Side-chain changes in a minibinder against a DUF4397 domain protein

The target was a DUF4397 domain-containing protein from Actinomycetota, possibly a single domain of a longer chain.

Target sequence: MTVHDPEDSPAPLPDGSYDVFVVNADDLPTAGGSTTALDLTIVSGEHRAETFALTAPVRLGEPTDLIGLPATLTIDAGAPSVRIDR

Starting binder, 92 residues: SIEKAIAAKMLEILNIIEKLSKDNEPVGVMAQVHKKLLKKAGTDRKKLLKMAHLIKNIIEHIKDKKLKAKIEKAVKKNGLGSALDDAIKALN

A model of the two together, with the target as the first chain:
Amino acid sequence: MTVHDPEDSPAPLPDGSYDVFVVNADDLPTAGGSTTALDLTIVSGEHRAETFALTAPVRLGEPTDLIGLPATLTIDAGAPSVRIDR
Amino acid sequence: SIEKAIAAKMLEILNIIEKLSKDNEPVGVMAQVHKKLLKKAGTDRKKLLKMAHLIKNIIEHIKDKKLKAKIEKAVKKNGLGSALDDAIKALN
């Protein structure tokens, strides 16, 4: 399983945990199955309103159910991961 | 156009949310970000449909129950109580 950071937009985020919400979600078919492209926005701290793009290697649910949900973005040694809260 | 009317109503809802929340509240930040995205969406039906679902989900997941009730009450007072559901029906 490969976690891919699909796009560098602004400056890299420092390692840590960030409260975010999902601002966009799309299902992307791949040869290995469905993946989920997410755009996340940070809601607190010095990076608030900054957007981060992440592709999850699995289907996380219907895009219309995901957008607007709170989540936690974790950067660990530069490796991003996301957990949808609910 | 119907798309422009829908966008205007959604912008009114986002303005209500922003006004009733603080900049430091997650809800206020989400409202500010989505006002910018709504302006960029223009009359694109797919983007407007996603925005209607997103605004519904933002309101539904407000953890501060007093803030949620205040927003819902203000949306209803402004004649916008069915605006998001109407937008979803029109744009599908």

The site combined nonpolar target residues, including F21, V23, V43, I67 and L69, with polar ones such as N24, D26 and T64. The binder met it with its second and third helices. All structures and effects on binding described here were computed, and none was measured in a laboratory. Each mutant carried changes to the binder and was compared with the parent, the best design up to that point.

1. Changing K to W at position 50 and N to H at position 57 was predicted to be strongly deleterious. In the parent's third helix, K50 formed a hydrogen bond with target N24 and a salt bridge with D26, while N57 hydrogen-bonded to the backbone of target T64 and I67. The mutant had no reliable bound structure, and either change could have been responsible.

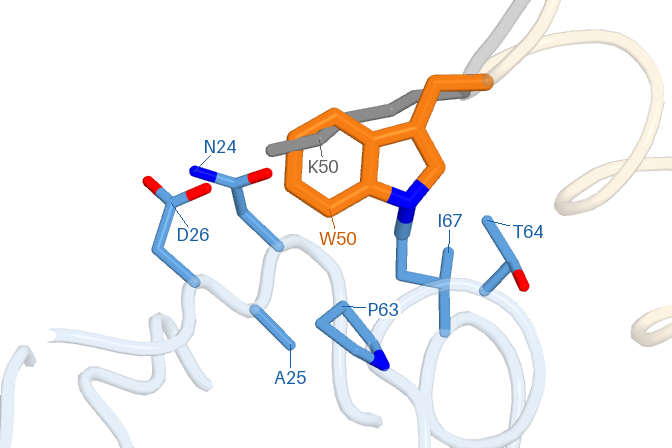
K to W at position 50 near target N24, D26 and I67, with the old side chain gray, the new one orange and target residues blue. Here and below, any dashes link polar atoms that lie close in one sampled model; a bond that most other predictions lack is treated as absent in the text.

2. With N to A at position 24 and K to L at position 50, the mutant ranked worse and could not be placed with confidence. The binder's N24, in a loop, had made no stable contact. Leucine's inability to reproduce the polar bonds of K50 was the likelier cause, though the loop change could have contributed.

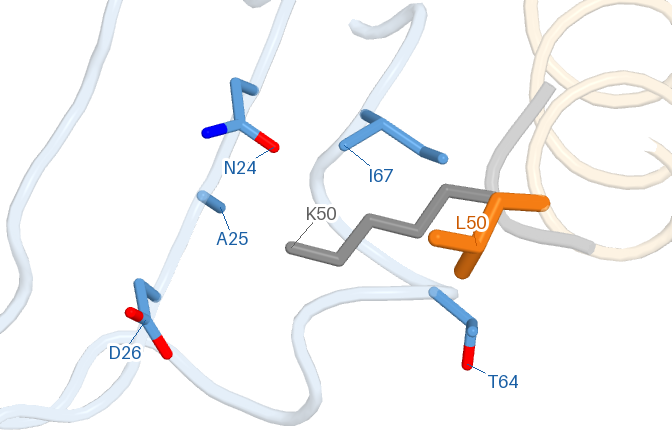
K to L at position 50, beside target N24, D26 and I67.

3. On its own, K to I at position 50 ranked far lower and left the binding mode uncertain. Isoleucine could in principle lie against target I67, as lysine had, but offered nothing to N24 or D26. The lysine's charged tip therefore seemed important.

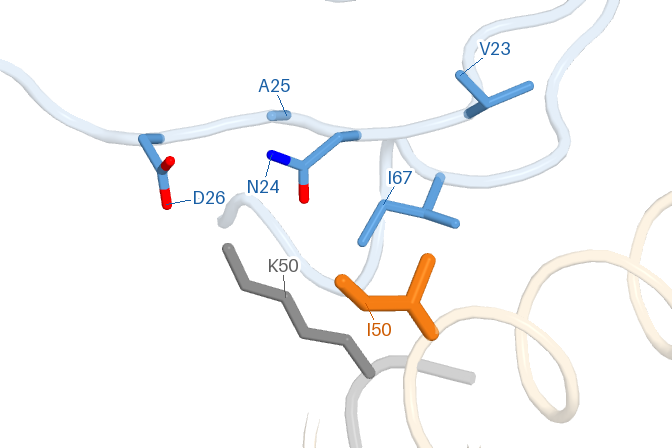
K to I at position 50, with target N24, D26 and I67.

4. The change of L to I at position 54 underperformed in silico, yielding no dependable complex. L54, in the third helix, had rested on target V23 and I67. Isoleucine is equally large but branches nearer the backbone, suggesting that shape mattered here as well as hydrophobicity.

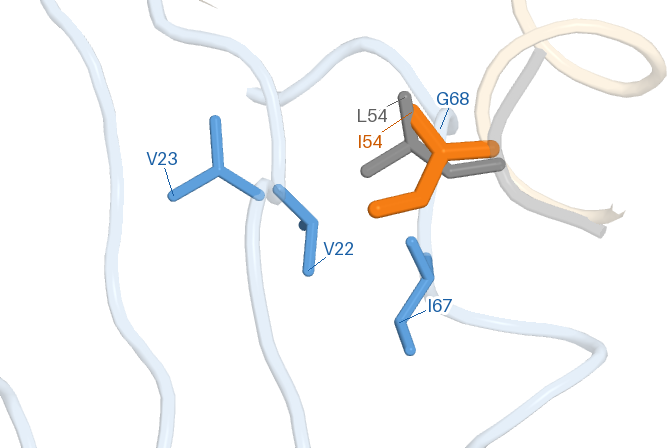
L to I at position 54, near target V23 and I67.

5. Combining V to Y at position 33 with H to D at position 61 ranked far worse, with no trustworthy placement. V33, in the second helix, had touched target F21 and A49, and H61, in the third, had touched L69. Tyrosine may have crowded the first contact, or aspartate may have suited the second poorly.

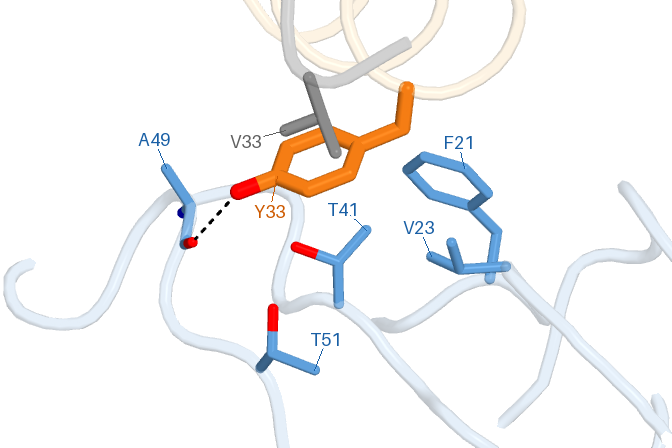
V to Y at position 33, among target F21, T41 and A49.

6. H to R at position 61 was predicted to be deleterious, and its bound structure was uncertain. A long, charged side chain was perhaps a poorer partner for target L69 than the compact histidine ring.

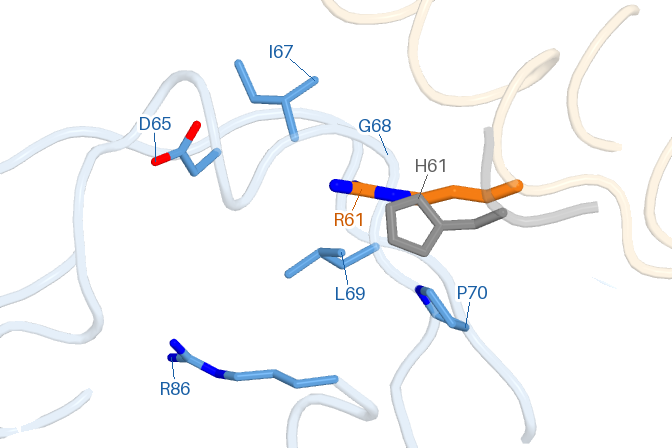
H to R at position 61, near target L69, P70 and R86.

7. A mutant with P to E at position 26 and M to F at position 30 ranked lower and had no well-defined binding mode. These second-helix residues had lain against target V43 and F21, respectively. New charge beside valine or a rigid ring beside phenylalanine might have disturbed the fit.

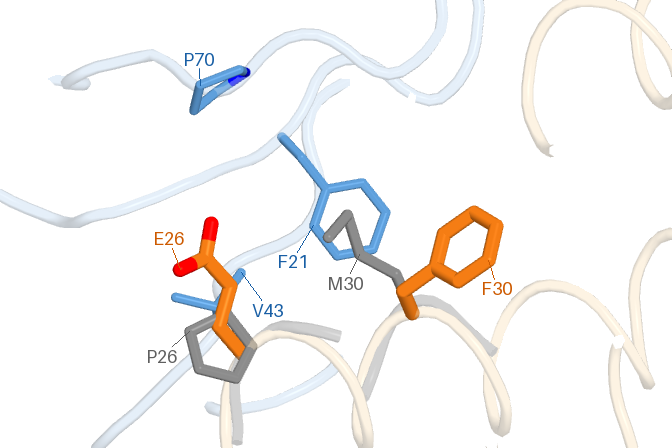
P to E at position 26 and M to F at position 30, with target F21 and V43.

8. H to Y at position 34, together with K to N at position 50, underperformed in silico and gave no reliable complex. H34, in the second helix, had contacted target F21, and tyrosine added bulk there. Asparagine, though polar, is short and uncharged and could not preserve the salt bridge to target D26. The two effects were not separated.

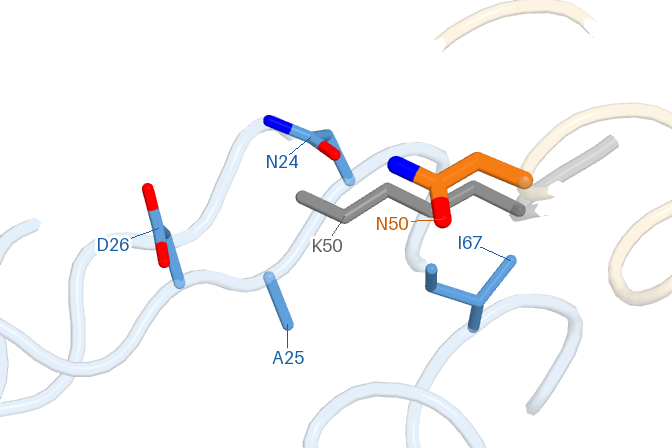
K to N at position 50, beside target N24 and D26.

9. Changing L to D at position 54 and H to Y at position 61 ranked far lower, leaving the binder's placement unresolved. A carboxylate against target V23 and I67 would be costly to bury, although the larger ring beside L69 may have shared the blame.

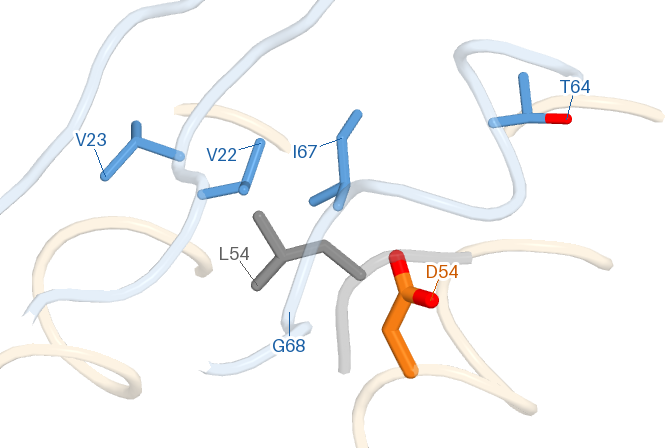
L to D at position 54, near target V23 and I67.

10. M to Q at position 30 was predicted to be neutral. Glutamine lay against target F21 as methionine had, suggesting that a flexible chain of similar length sufficed even with a polar end. The parent was retained.

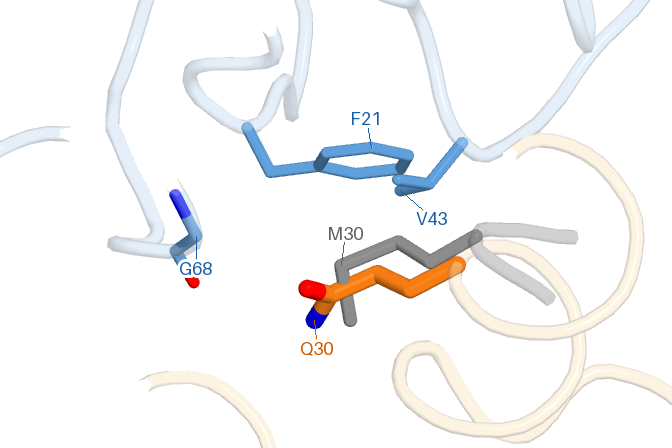
M to Q at position 30, with target F21 and V43.

11. The pairing of K to R at position 50 with L to E at position 54 ranked far worse, without a credible bound structure. Arginine kept the positive charge that complemented target D26, but glutamate brought charge to nonpolar V23 and I67. The result thus did not establish whether arginine alone could replace lysine.

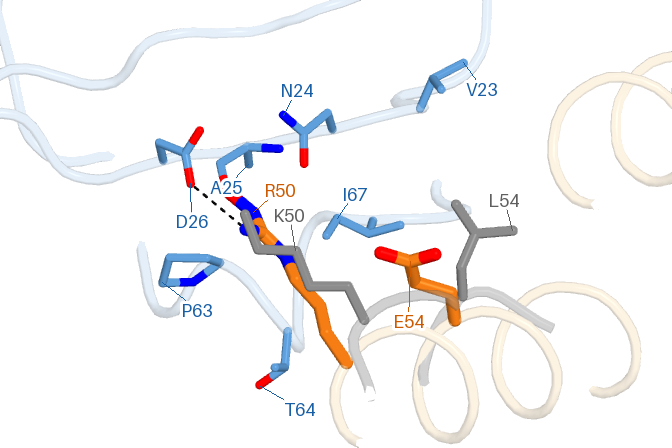
K to R at position 50 and L to E at position 54, near target V23, D26 and I67.

12. H to F at position 61 ranked lower. Phenylalanine kept the contact with target L69 and also reached P70, so the contacts did not explain the decline.

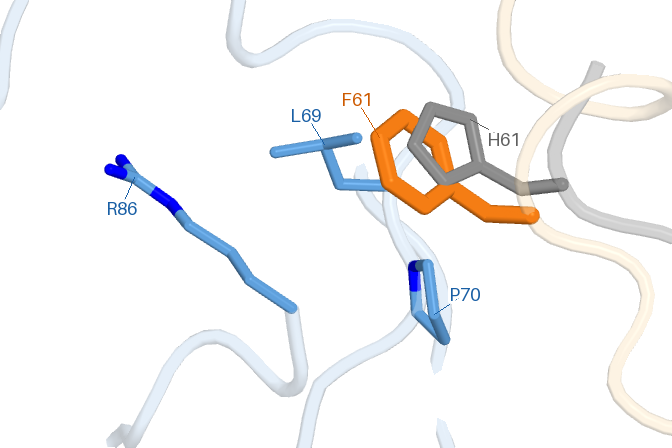
H to F at position 61, beside target L69 and P70.

13. L to V at position 54 with N to I at position 57 was predicted to be strongly deleterious, and no convincing complex emerged. Valine offered less reach toward target V23 and I67, while isoleucine's side chain could not hydrogen-bond to the backbone of T64 and I67. Either loss may have mattered.

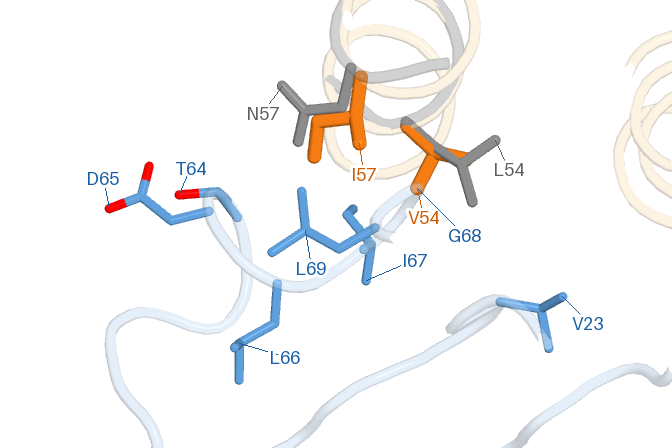
L to V at position 54 and N to I at position 57, overlaid on the parent's pose near target V23, T64 and I67.

14. L to M at position 54 outperformed the parent in silico. Methionine maintained the contacts with target V23 and I67 and also touched G68. Its flexible, unbranched chain may have fitted this nonpolar patch more comfortably. This mutant became the parent.

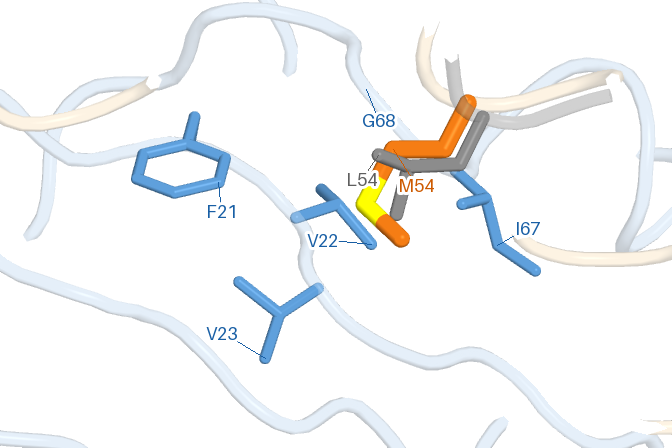
L to M at position 54, with target V23, I67 and G68.

15. Changing H to R at position 53 and M to A at position 54 ranked worse. Arginine, in the third helix, touched target T64 as histidine had, but alanine lost V23 and only grazed I67 and G68. Elsewhere, binder M30 gained a contact with V43 and binder E25 lost one with S44. Reduced packing at position 54 was a plausible but unisolated cause.

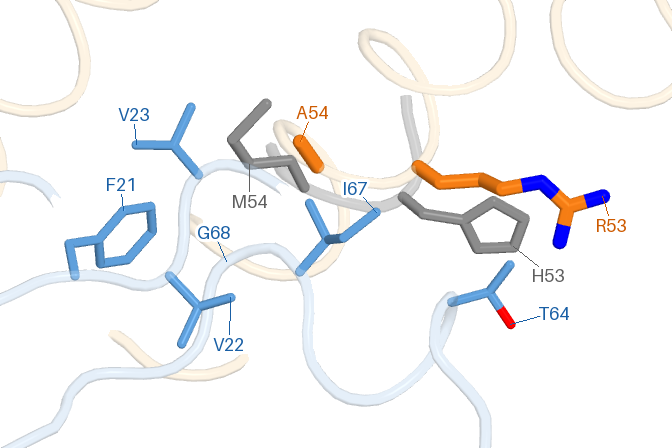
H to R at position 53 and M to A at position 54, near target V23, T64 and I67.

16. N to Q at position 92 was predicted to be neutral, so the parent stood. Neither version of this terminal residue engaged the target steadily. Binder M54 no longer touched target G68, implying that this contact contributed little.

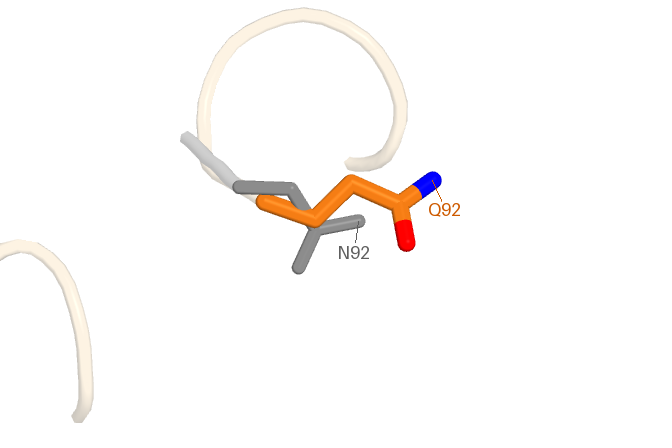
N to Q at position 92, with no target residue close enough to draw.

17. G to H at position 28 with H to A at position 34 ranked far higher, and both changes were kept. Position 28 made no stable target contact before or after. A34 gave up histidine's contact with target F21, binder I58 gained one, and M54 lost G68. The smaller residue may have let I58 approach F21, or replacing glycine may have steadied the second helix; neither change was tested alone.

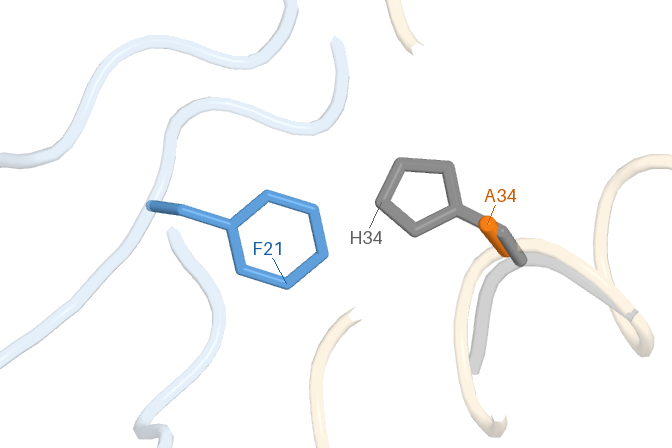
H to A at position 34, beside target F21.

The best design was mutant 17, carrying H28, A34 and M54. It ranked far above the starting binder, and its interface was predicted with confidence.

Final sequence: SIEKAIAAKMLEILNIIEKLSKDNEPVHVMAQVAKKLLKKAGTDRKKLLKMAHMIKNIIEHIKDKKLKAKIEKAVKKNGLGSALDDAIKALN

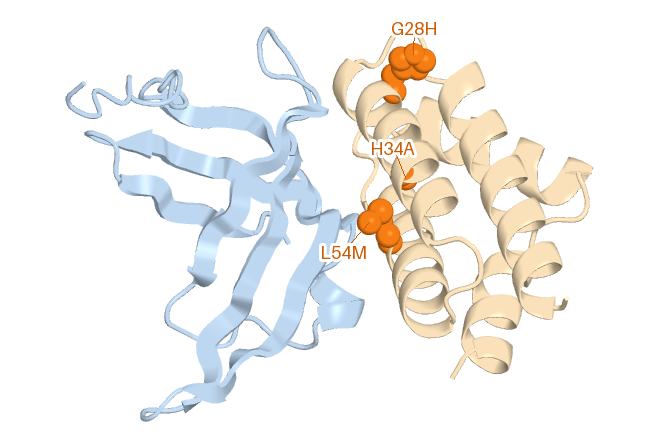
The final complex, with the target pale blue, the binder pale orange and side chains differing from the start as orange spheres.

Overall, the predictions favored a nonpolar center with polar anchors. Binder M54 covered target V23 and I67, while M30, V33 and I58 surrounded F21, L37 met V23, and P26 and V29 rested on V43. Position 54 favored methionine over leucine, whereas position 30 tolerated glutamine. The preferred anchors were K50, bonding to target N24 and D26, and N57, bonding to the target backbone, although N57 was never changed alone. Binder E25 also formed a salt bridge with target R48. Histidine remained the choice beside target L69 at position 61, and alanine at position 34 was favored in combination with H28. The predictions argued against uncharged residues at position 50, isoleucine at 54, and arginine or phenylalanine at 61. Small or acidic residues at position 54 also looked best avoided, though that evidence came only from double mutants.